Engineer: What is the target, and what is being fitted to it?

Analyst: The target is a HicA family toxin from an unclassified cyanobacterium, possibly one domain of a longer protein. HicA toxins are typically RNA-cutting enzymes held in check by a partner antitoxin, HicB. The binder is a nanobody, a single antibody domain that makes contact mainly through three loops, CDR1 to CDR3. Every pose and ranking here is computed by structure prediction, not measured, so whether any design really binds is unknown.

Engineer: Give me both sequences. Here is the target: MPNLKRSKLLGWLGRQPDVWVEHKGGKHPDLVHVGHGADERRMVLPSHNRSDAYPIGIIQELAQLLGIEDWHKLPEFVRNKVVLHAVG
And here is the starting nanobody: QVQLVESGGGLVRPGGSLRLSCAASGSTISNFDVGWYRQAPGKQRELVARIKPSGSTYYADSVKGRFTISRDNAKNAVYLQMNSLKPEDTAVYYCNAQDFSDDLIEYWGQGTQVTVSS

In silico complex, binder last:
């Protein structure tokens, strides 16, 4: 499992165009909004990350949401602060 | 440390308007995502509106067309203009600032009450 700190992932998501992070705090999961209007898509991120890792399924779902073909690149994009083109 | 202070809440009749202000101190927030959440009794806190440093905005479906978020970087402040208010908009409104310059750092205000009632 790629080691991916929650605060680093959320920081990276907030820097992406048309991506907004809804951080509810406490034990509540985070909600990620991609796009706007009728084309808006949403995804829930678990709020607990005891090992600074997300399950592979979460990484795969997030990659799909962001239009990243190879989900293995998502942790690398976060680490290297890659800014994606418009997401859809 | 950044401190956020909300103001402008109050009691208003349905169809009325209010303007909420969020003033920041301690550091400039011009490079932060800043927005408004609200929480009604017995409900989860929900995102209402957000504005990025670029000026791009996000609105919850329930407020689109009625609420407008704006920022004034010279005053280190963000505003929420709320028009055509409905009883369903009754909640405590919280200012939230998210610093994405590296890892997420988040700041919250203490809230201002908005009550829409006949």
How are the residues numbered, and what does the site look like?

Analyst: Numbers simply count along each chain, not by an antibody scheme. The target's site joins a helical stretch (S7, K8, L10, G11, G14, R15) to a strand (V19 to E22), with H23, H33 and E40 nearby. It offers a greasy aromatic in W20, positive charge in K8, R15 and K81, and negative charge in E40. In the starting pose, the binder's CDR2 residues R50, K52 and Y58 cover W20, while CDR3, from Q98 to E106, runs along the helix and reaches H23. Framework residues Y37 and L47 sit against E22.

Engineer: The first mutant carries K52V and T57R, both in CDR2. How does it compare with the starting design?

Analyst: It ranks far worse, so the starting design remains the incumbent. K52's side chain hydrogen-bonds to the backbone of the target's G14 and V19 and lies against W20; T57 only grazes W20. The mutant gets no trustworthy pose. Valine cannot make K52's hydrogen bonds, which may contribute, but the two edits aren't separated.

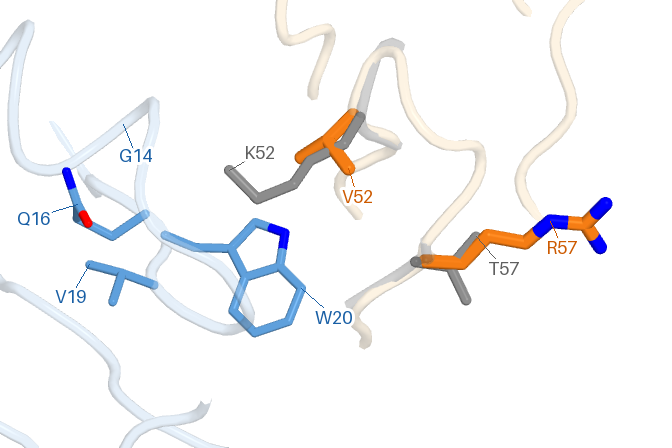
K52V and T57R laid onto the earlier design's pose, near target residues G14, Q16, V19 and W20; old side chains are gray, new ones orange and the target's residues blue. Here and below, any dashes link polar atoms that lie close in one sampled model; some don't hold up in repeat predictions, and the text doesn't count them.

Engineer: Next, R50P in CDR2 with L104N in CDR3.

Analyst: This mutant ranks better and becomes the incumbent, with both edits carried forward. P50 still rests on W20, as R50 did. L104 shared a backbone hydrogen bond with the target's S7 and touched L10; N104 keeps L10 and hydrogen-bonds to H23. The binder's D102 also gains a salt bridge with K8. Asparagine's polar side chain plausibly suits H23, though the gain can't be assigned to either edit.

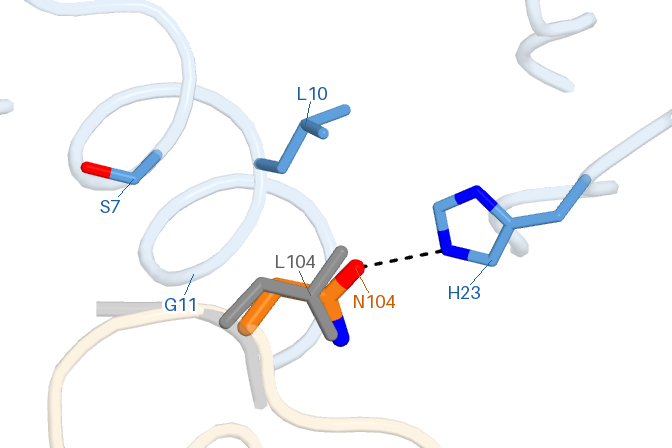
L104N beside target residues S7, L10, G11 and H23.

Engineer: What about D103E with N104L, neighbours in CDR3?

Analyst: By the score it is neither superior nor inferior, so the incumbent stays. E103 keeps the acid but moves its salt bridge from the target's K8 to K5, and adds a hydrogen bond to S7. L104 restores the backbone bond to S7 and gives up the one to H23. Elsewhere, the binder's Y58 loses E40. Gains and losses may roughly cancel.

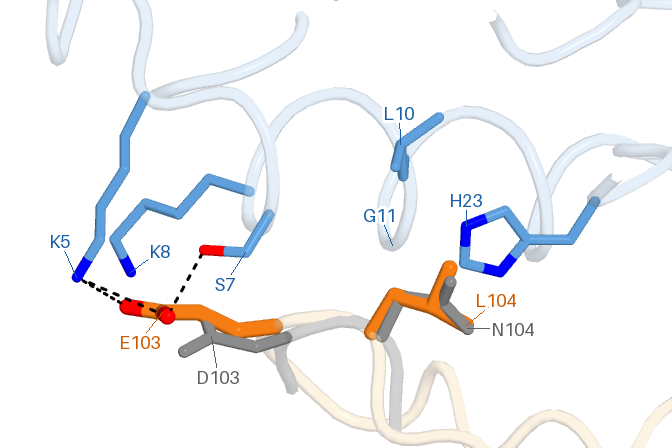
D103E and N104L beside target residues K5, S7, K8, L10, G11 and H23.

Engineer: Now P50R in CDR2 together with D102P in CDR3.

Analyst: Far worse in rank; the incumbent holds. P50 packs against W20, while D102 pairs with K8 and hydrogen-bonds to R15 through its own backbone. No reliable pose comes back for the mutant. Proline at 102 removes the negative charge facing a basic patch, a likely handicap, but P50R changes at the same time.

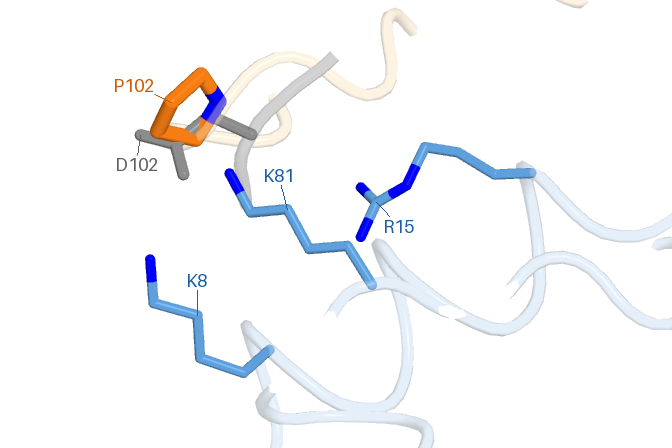
D102P laid onto the earlier design's pose, near target residues K8, R15 and K81.

Engineer: And K52Y with D102W?

Analyst: Inferior by a wide margin on the score, so nothing is carried forward. Again the prediction settles on no dependable pose, leaving no new contacts to read. Both edits replace a charged side chain with a large aromatic one: K52 loses its positive charge and D102 its negative charge. Either loss could matter, and this pair cannot say which.

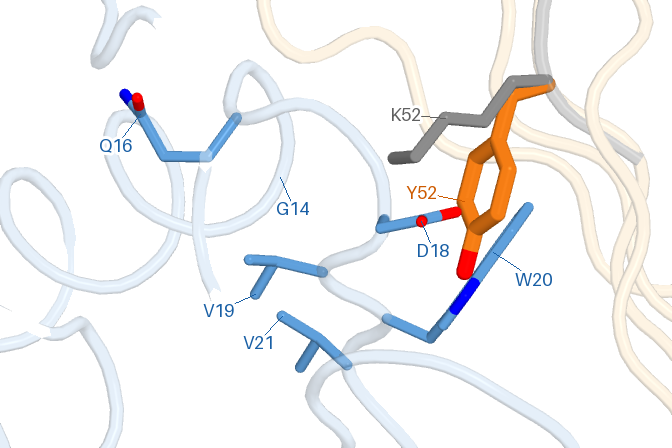
K52Y laid onto the earlier design's pose, near target residues G14, Q16, D18, V19, W20 and V21.

Engineer: The next mutant has Y58Q in CDR2 and D103Y in CDR3.

Analyst: It ranks far worse, and the incumbent is unchanged. Y58 lies over W20, H33 and E40 and hydrogen-bonds to the last two. Q58 keeps only W20, plus a bond to the backbone of G35. Y103 finds no lasting partner, where D103 had paired with K8. The smaller contact surface at 58 and the missing charge at 103 are both plausible causes.

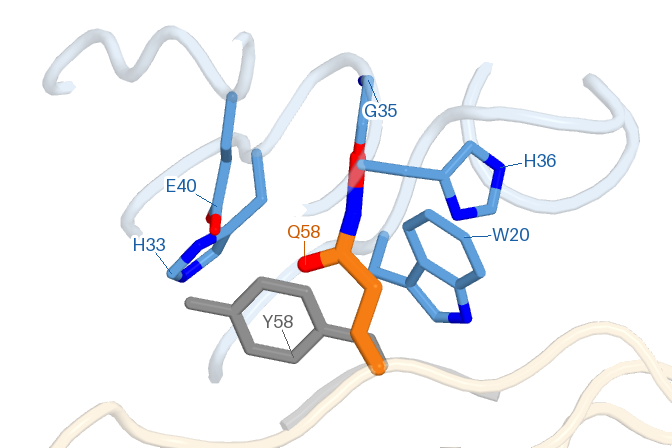
Y58Q beside target residues W20, H33, G35, H36 and E40.

Engineer: K52D and F100L come next, one in CDR2 and one in CDR3.

Analyst: That mutant is far inferior by the score, and the incumbent stands. F100 packs along L10, G11, G14 and V21, with its backbone bonded to R15; K52 holds the backbone of G14 and V19. The model offers no convincing pose to compare. K52D reverses a charge, which may be the larger disturbance, but F100L isn't tested alone.

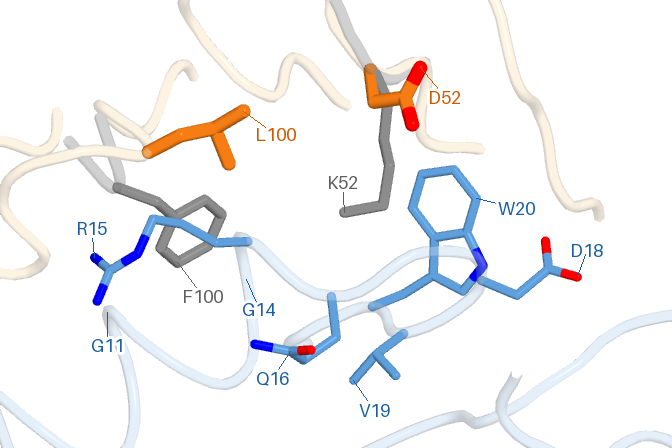
F100L and K52D laid onto the earlier design's pose, near target residues G11, G14, R15, Q16, D18, V19 and W20.

Engineer: Then Y58L in CDR2 with E106Q at the end of CDR3.

Analyst: This one ranks better, and both edits join the incumbent. L58 gives up tyrosine's hydrogen bonds to H33 and E40 but still packs on W20, H33 and E40. Q106 stays against H23 and adds a hydrogen bond to it. Leucine's greasy side chain probably suits W20, while the amide at 106 suits polar H23; their shares of the gain are unknown.

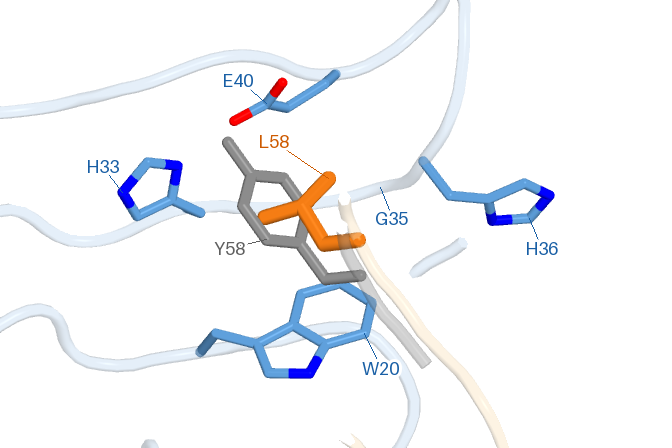
Y58L beside target residues W20, H33, G35, H36 and E40.

Engineer: P50Y with K52N, both in CDR2?

Analyst: It comes out far worse in the ranking, so the incumbent keeps P50 and K52. By now K52 also bonds to the backbone of Q16 and touches P17, besides its contacts with G14, V19 and W20. The mutant has no pose worth interpreting. Asparagine is shorter than lysine and uncharged, so it may fail to replace that network, though P50Y could also be at fault.

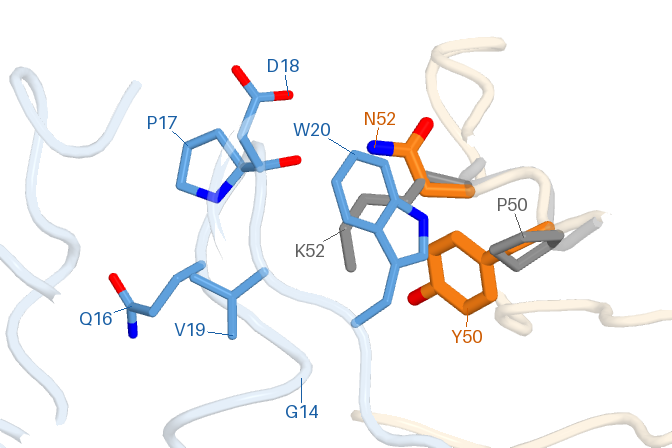
K52N and P50Y laid onto the earlier design's pose, near target residues G14, Q16, P17, D18, V19 and W20.

Engineer: L58S with D102Y, again pairing CDR2 with CDR3.

Analyst: Far worse, and neither edit is kept. S58 touches only W20, losing H33 and E40. Y102 can hydrogen-bond to K8, but the salt bridge and the backbone bond to R15 disappear. A small polar residue at 58 and a neutral one at 102 both look like poor exchanges, with their effects mixed.

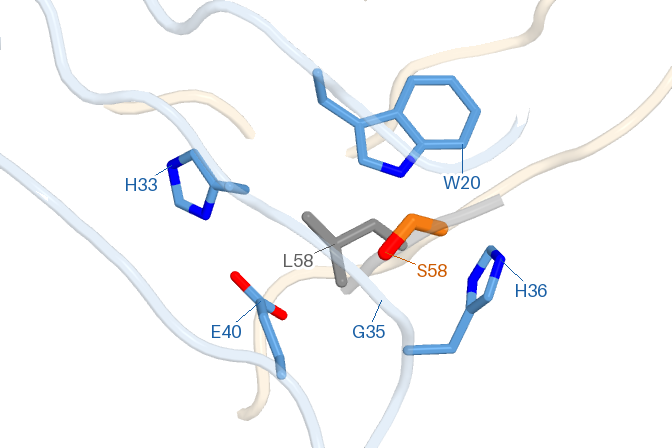
L58S beside target residues W20, H33, G35, H36 and E40.

Engineer: F100L returns, this time with N104Y. Both are in CDR3.

Analyst: The mutant is superior by the score and becomes the incumbent, with both edits carried forward. L100 has a smaller footprint than F100, on G14 and R15, and keeps its backbone bond to R15. Y104 covers S7, L10 and H23 and retains the hydrogen bond to H23. The broader contact from tyrosine's ring is a likely benefit, but F100L came with it.

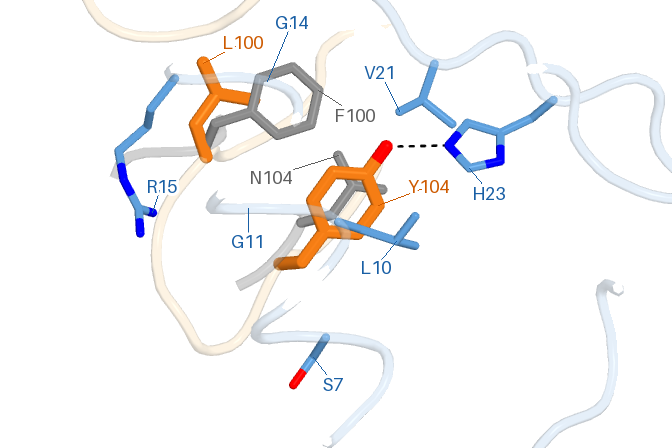
F100L and N104Y beside target residues S7, L10, G11, G14, R15, V21 and H23.

Engineer: Against that incumbent, try D102S with Y104T.

Analyst: It ranks far worse, so D102 and Y104 stay. In the incumbent, D102 forms salt bridges with R15 and K81 and backbone hydrogen bonds to S7 and K8. S102 holds no lasting contact, and T104 reaches only H23. Losing the acid and the aromatic ring together plausibly explains the drop, without dividing the blame.

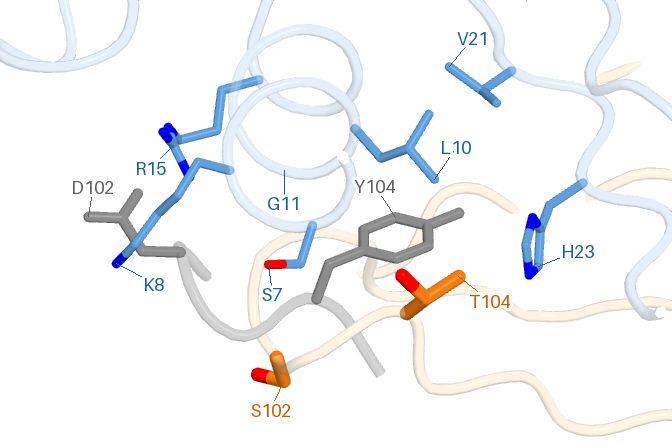
Y104T and D102S beside target residues S7, K8, L10, G11, R15, V21 and H23.

Engineer: D103G and Y104V, side by side in CDR3?

Analyst: Inferior again, and by a large margin; the incumbent is untouched. D103 now only brushes S7, and G103 has no steady contact. V104 meets H23 but gives up S7, L10 and the hydrogen bond. Valine's smaller, ringless side chain is a reasonable suspect. Framework contacts shift too, with Q44 losing H28.

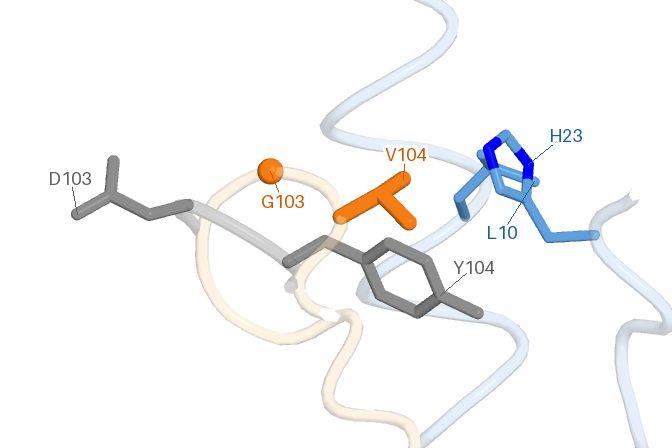
Y104V and D103G, with the old binder laid onto the new pose, near target residues L10 and H23.

Engineer: Suppose L58Y comes with Y104L.

Analyst: The pair ranks far worse, leaving the incumbent in place. Y58 still packs on W20, H33 and E40 and regains a hydrogen bond to H33, so its contacts don't explain the loss. L104 shares a backbone bond with S7 and touches L10, but leaves H23. The missing ring at 104 may weigh more, though that is only an inference.

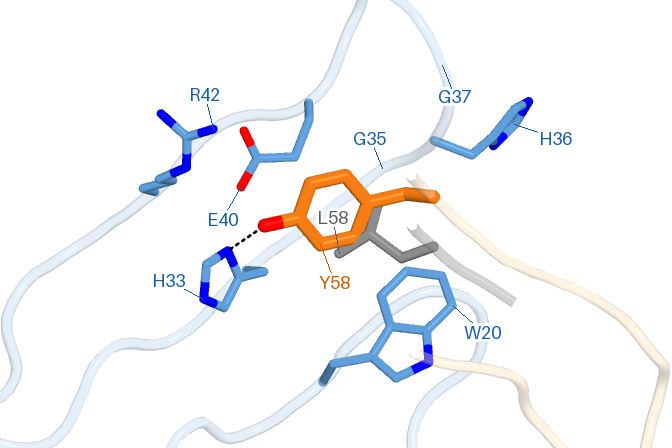
L58Y beside target residues W20, H33, G35, H36, G37, E40 and R42.

Engineer: D33Y brings in CDR1. It is paired with L58N.

Analyst: By rank this mutant is far worse, and the incumbent stays. Y33 actually gains ground: it packs on G14 and W20 and bonds to the backbone of V21, where D33 had only light touches. Q98, however, loses its own bond to that backbone. N58 keeps W20 but swaps H33 and E40 for H36. Asparagine's polarity may suit the greasy contact poorly.

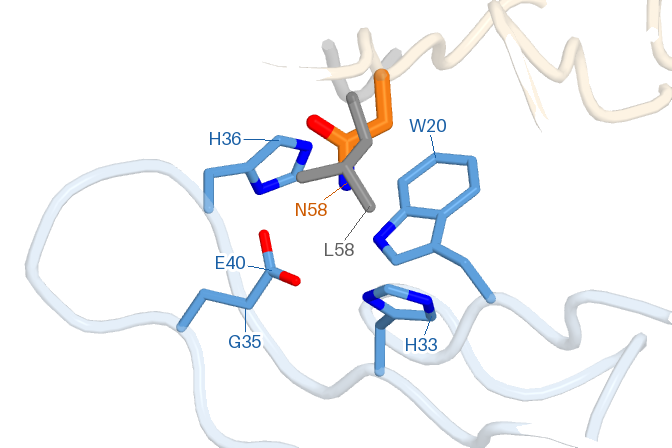
L58N beside target residues W20, H33, G35, H36 and E40.

Engineer: D103Q with Y104F?

Analyst: Level with the incumbent, which is therefore kept. Q103 grazes S7 just as D103 does. F104 packs on S7, L10 and V21, without tyrosine's contact and hydrogen bond to H23. Keeping an aromatic ring may be what preserves the ranking, while the hydroxyl looks less critical in this pairing.

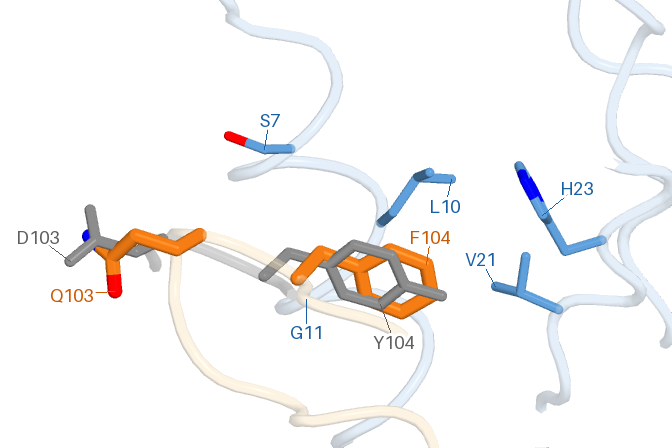
Y104F and D103Q beside target residues S7, L10, G11, V21 and H23.

Engineer: Now P50R and L58Y together in CDR2, which restores both starting residues.

Analyst: The mutant ranks worse, though not by the widest margins seen, and P50 and L58 remain. R50 still packs on W20. Y58 covers the same three residues as L58 and adds hydrogen bonds to H33 and E40. The listed contacts look equal or richer, so they don't explain the result.

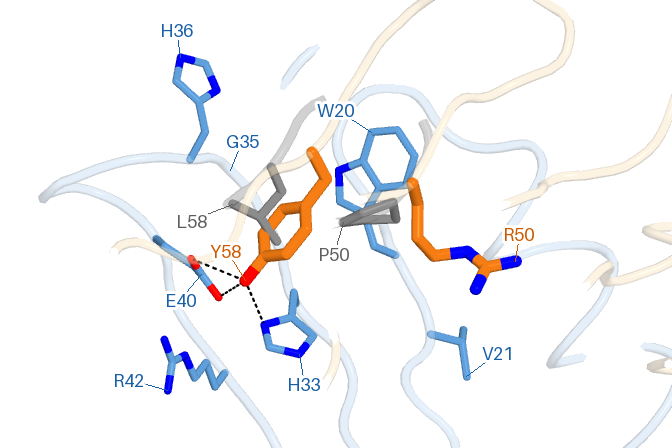
L58Y and P50R beside target residues W20, V21, H33, G35, H36, E40 and R42.

Engineer: And L58Y with Y104Q?

Analyst: Far inferior by the score; the incumbent holds. Y58 packs on W20 and H36 and bonds to H33, but no longer packs on E40. Q104 keeps S7, L10 and a hydrogen bond to H23, yet loses its packing against H23. Polarity alone seems a weak substitute for tyrosine's ring, with L58Y a possible contributor.

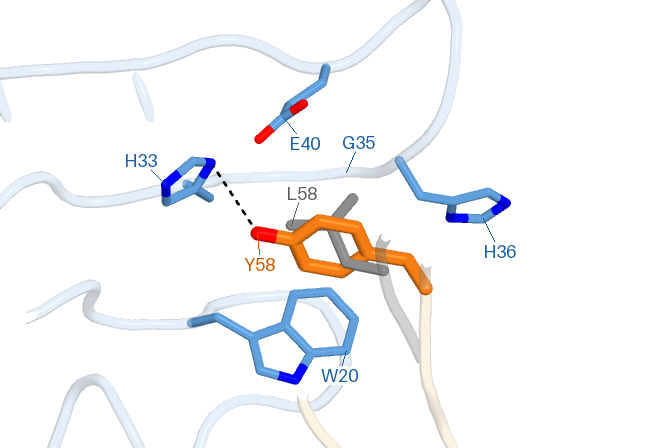
L58Y beside target residues W20, H33, G35, H36 and E40.

Engineer: K52R keeps the positive charge in CDR2. It comes with D102T.

Analyst: It ranks far worse, and neither edit is adopted. R52 bonds to the backbone of G14, Q16 and V19 and packs on W20, so its own contacts look sound. T102 barely meets R15, and the salt bridges to R15 and K81 are gone. The lost acid is the likelier cause, but K52R isn't cleared.

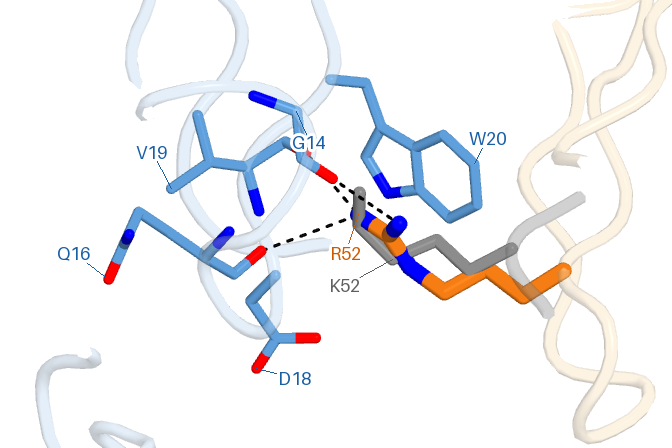
K52R beside target residues G14, Q16, D18, V19 and W20.

Engineer: Which design is the overall best, then?

Analyst: The F100L and N104Y mutant, which ranks far better than the start. It differs from the start by R50P, Y58L, F100L, L104Y and E106Q, and its predicted interface is confident. Its sequence is: QVQLVESGGGLVRPGGSLRLSCAASGSTISNFDVGWYRQAPGKQRELVAPIKPSGSTLYADSVKGRFTISRDNAKNAVYLQMNSLKPEDTAVYYCNAQDLSDDYIQYWGQGTQVTVSS

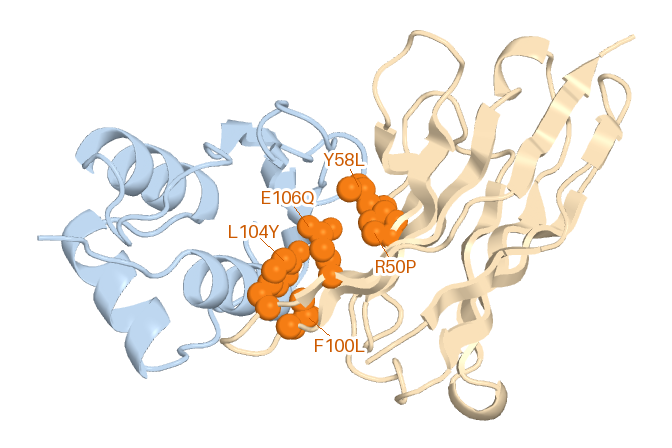
The whole final complex, with the target pale blue, the binder pale orange and the side chains that differ from the start shown as orange spheres.

Engineer: So what does this target want from a binder?

Analyst: The predictions favor an acid at 102, facing the target's K8, R15 and K81. Proline, tryptophan, tyrosine, serine and threonine there all come with far worse rankings, though always alongside another edit. At 104 they favor an aromatic ring over S7 and L10: tyrosine sits in the best design and phenylalanine ranks level with it, while threonine, valine, leucine and glutamine accompany large drops.

In CDR2, keep lysine at 52, where a long, positive side chain reaches the backbone of G14 and V19. Every replacement tried ranks far worse, but none was tested alone, and arginine keeps most of the contacts. At 58, leucine over W20, H33 and E40 is favored; glutamine, serine and asparagine cover less and fare badly. Tyrosine there is less clear, since its contacts often look good while its mutants rank lower. Proline at 50 is favored against W20, again without an isolated test.

Leucine at 100 and glutamine at 106 belong to the best design, but their separate value is unknown. Position 103 tolerates glutamate or glutamine in the pairs tried, while tyrosine and glycine appear only in poor ones. Above all, avoid removing the acid at 102 or the ring at 104, and don't judge a design by its hydrogen bonds alone: several mutants gain them and still rank worse.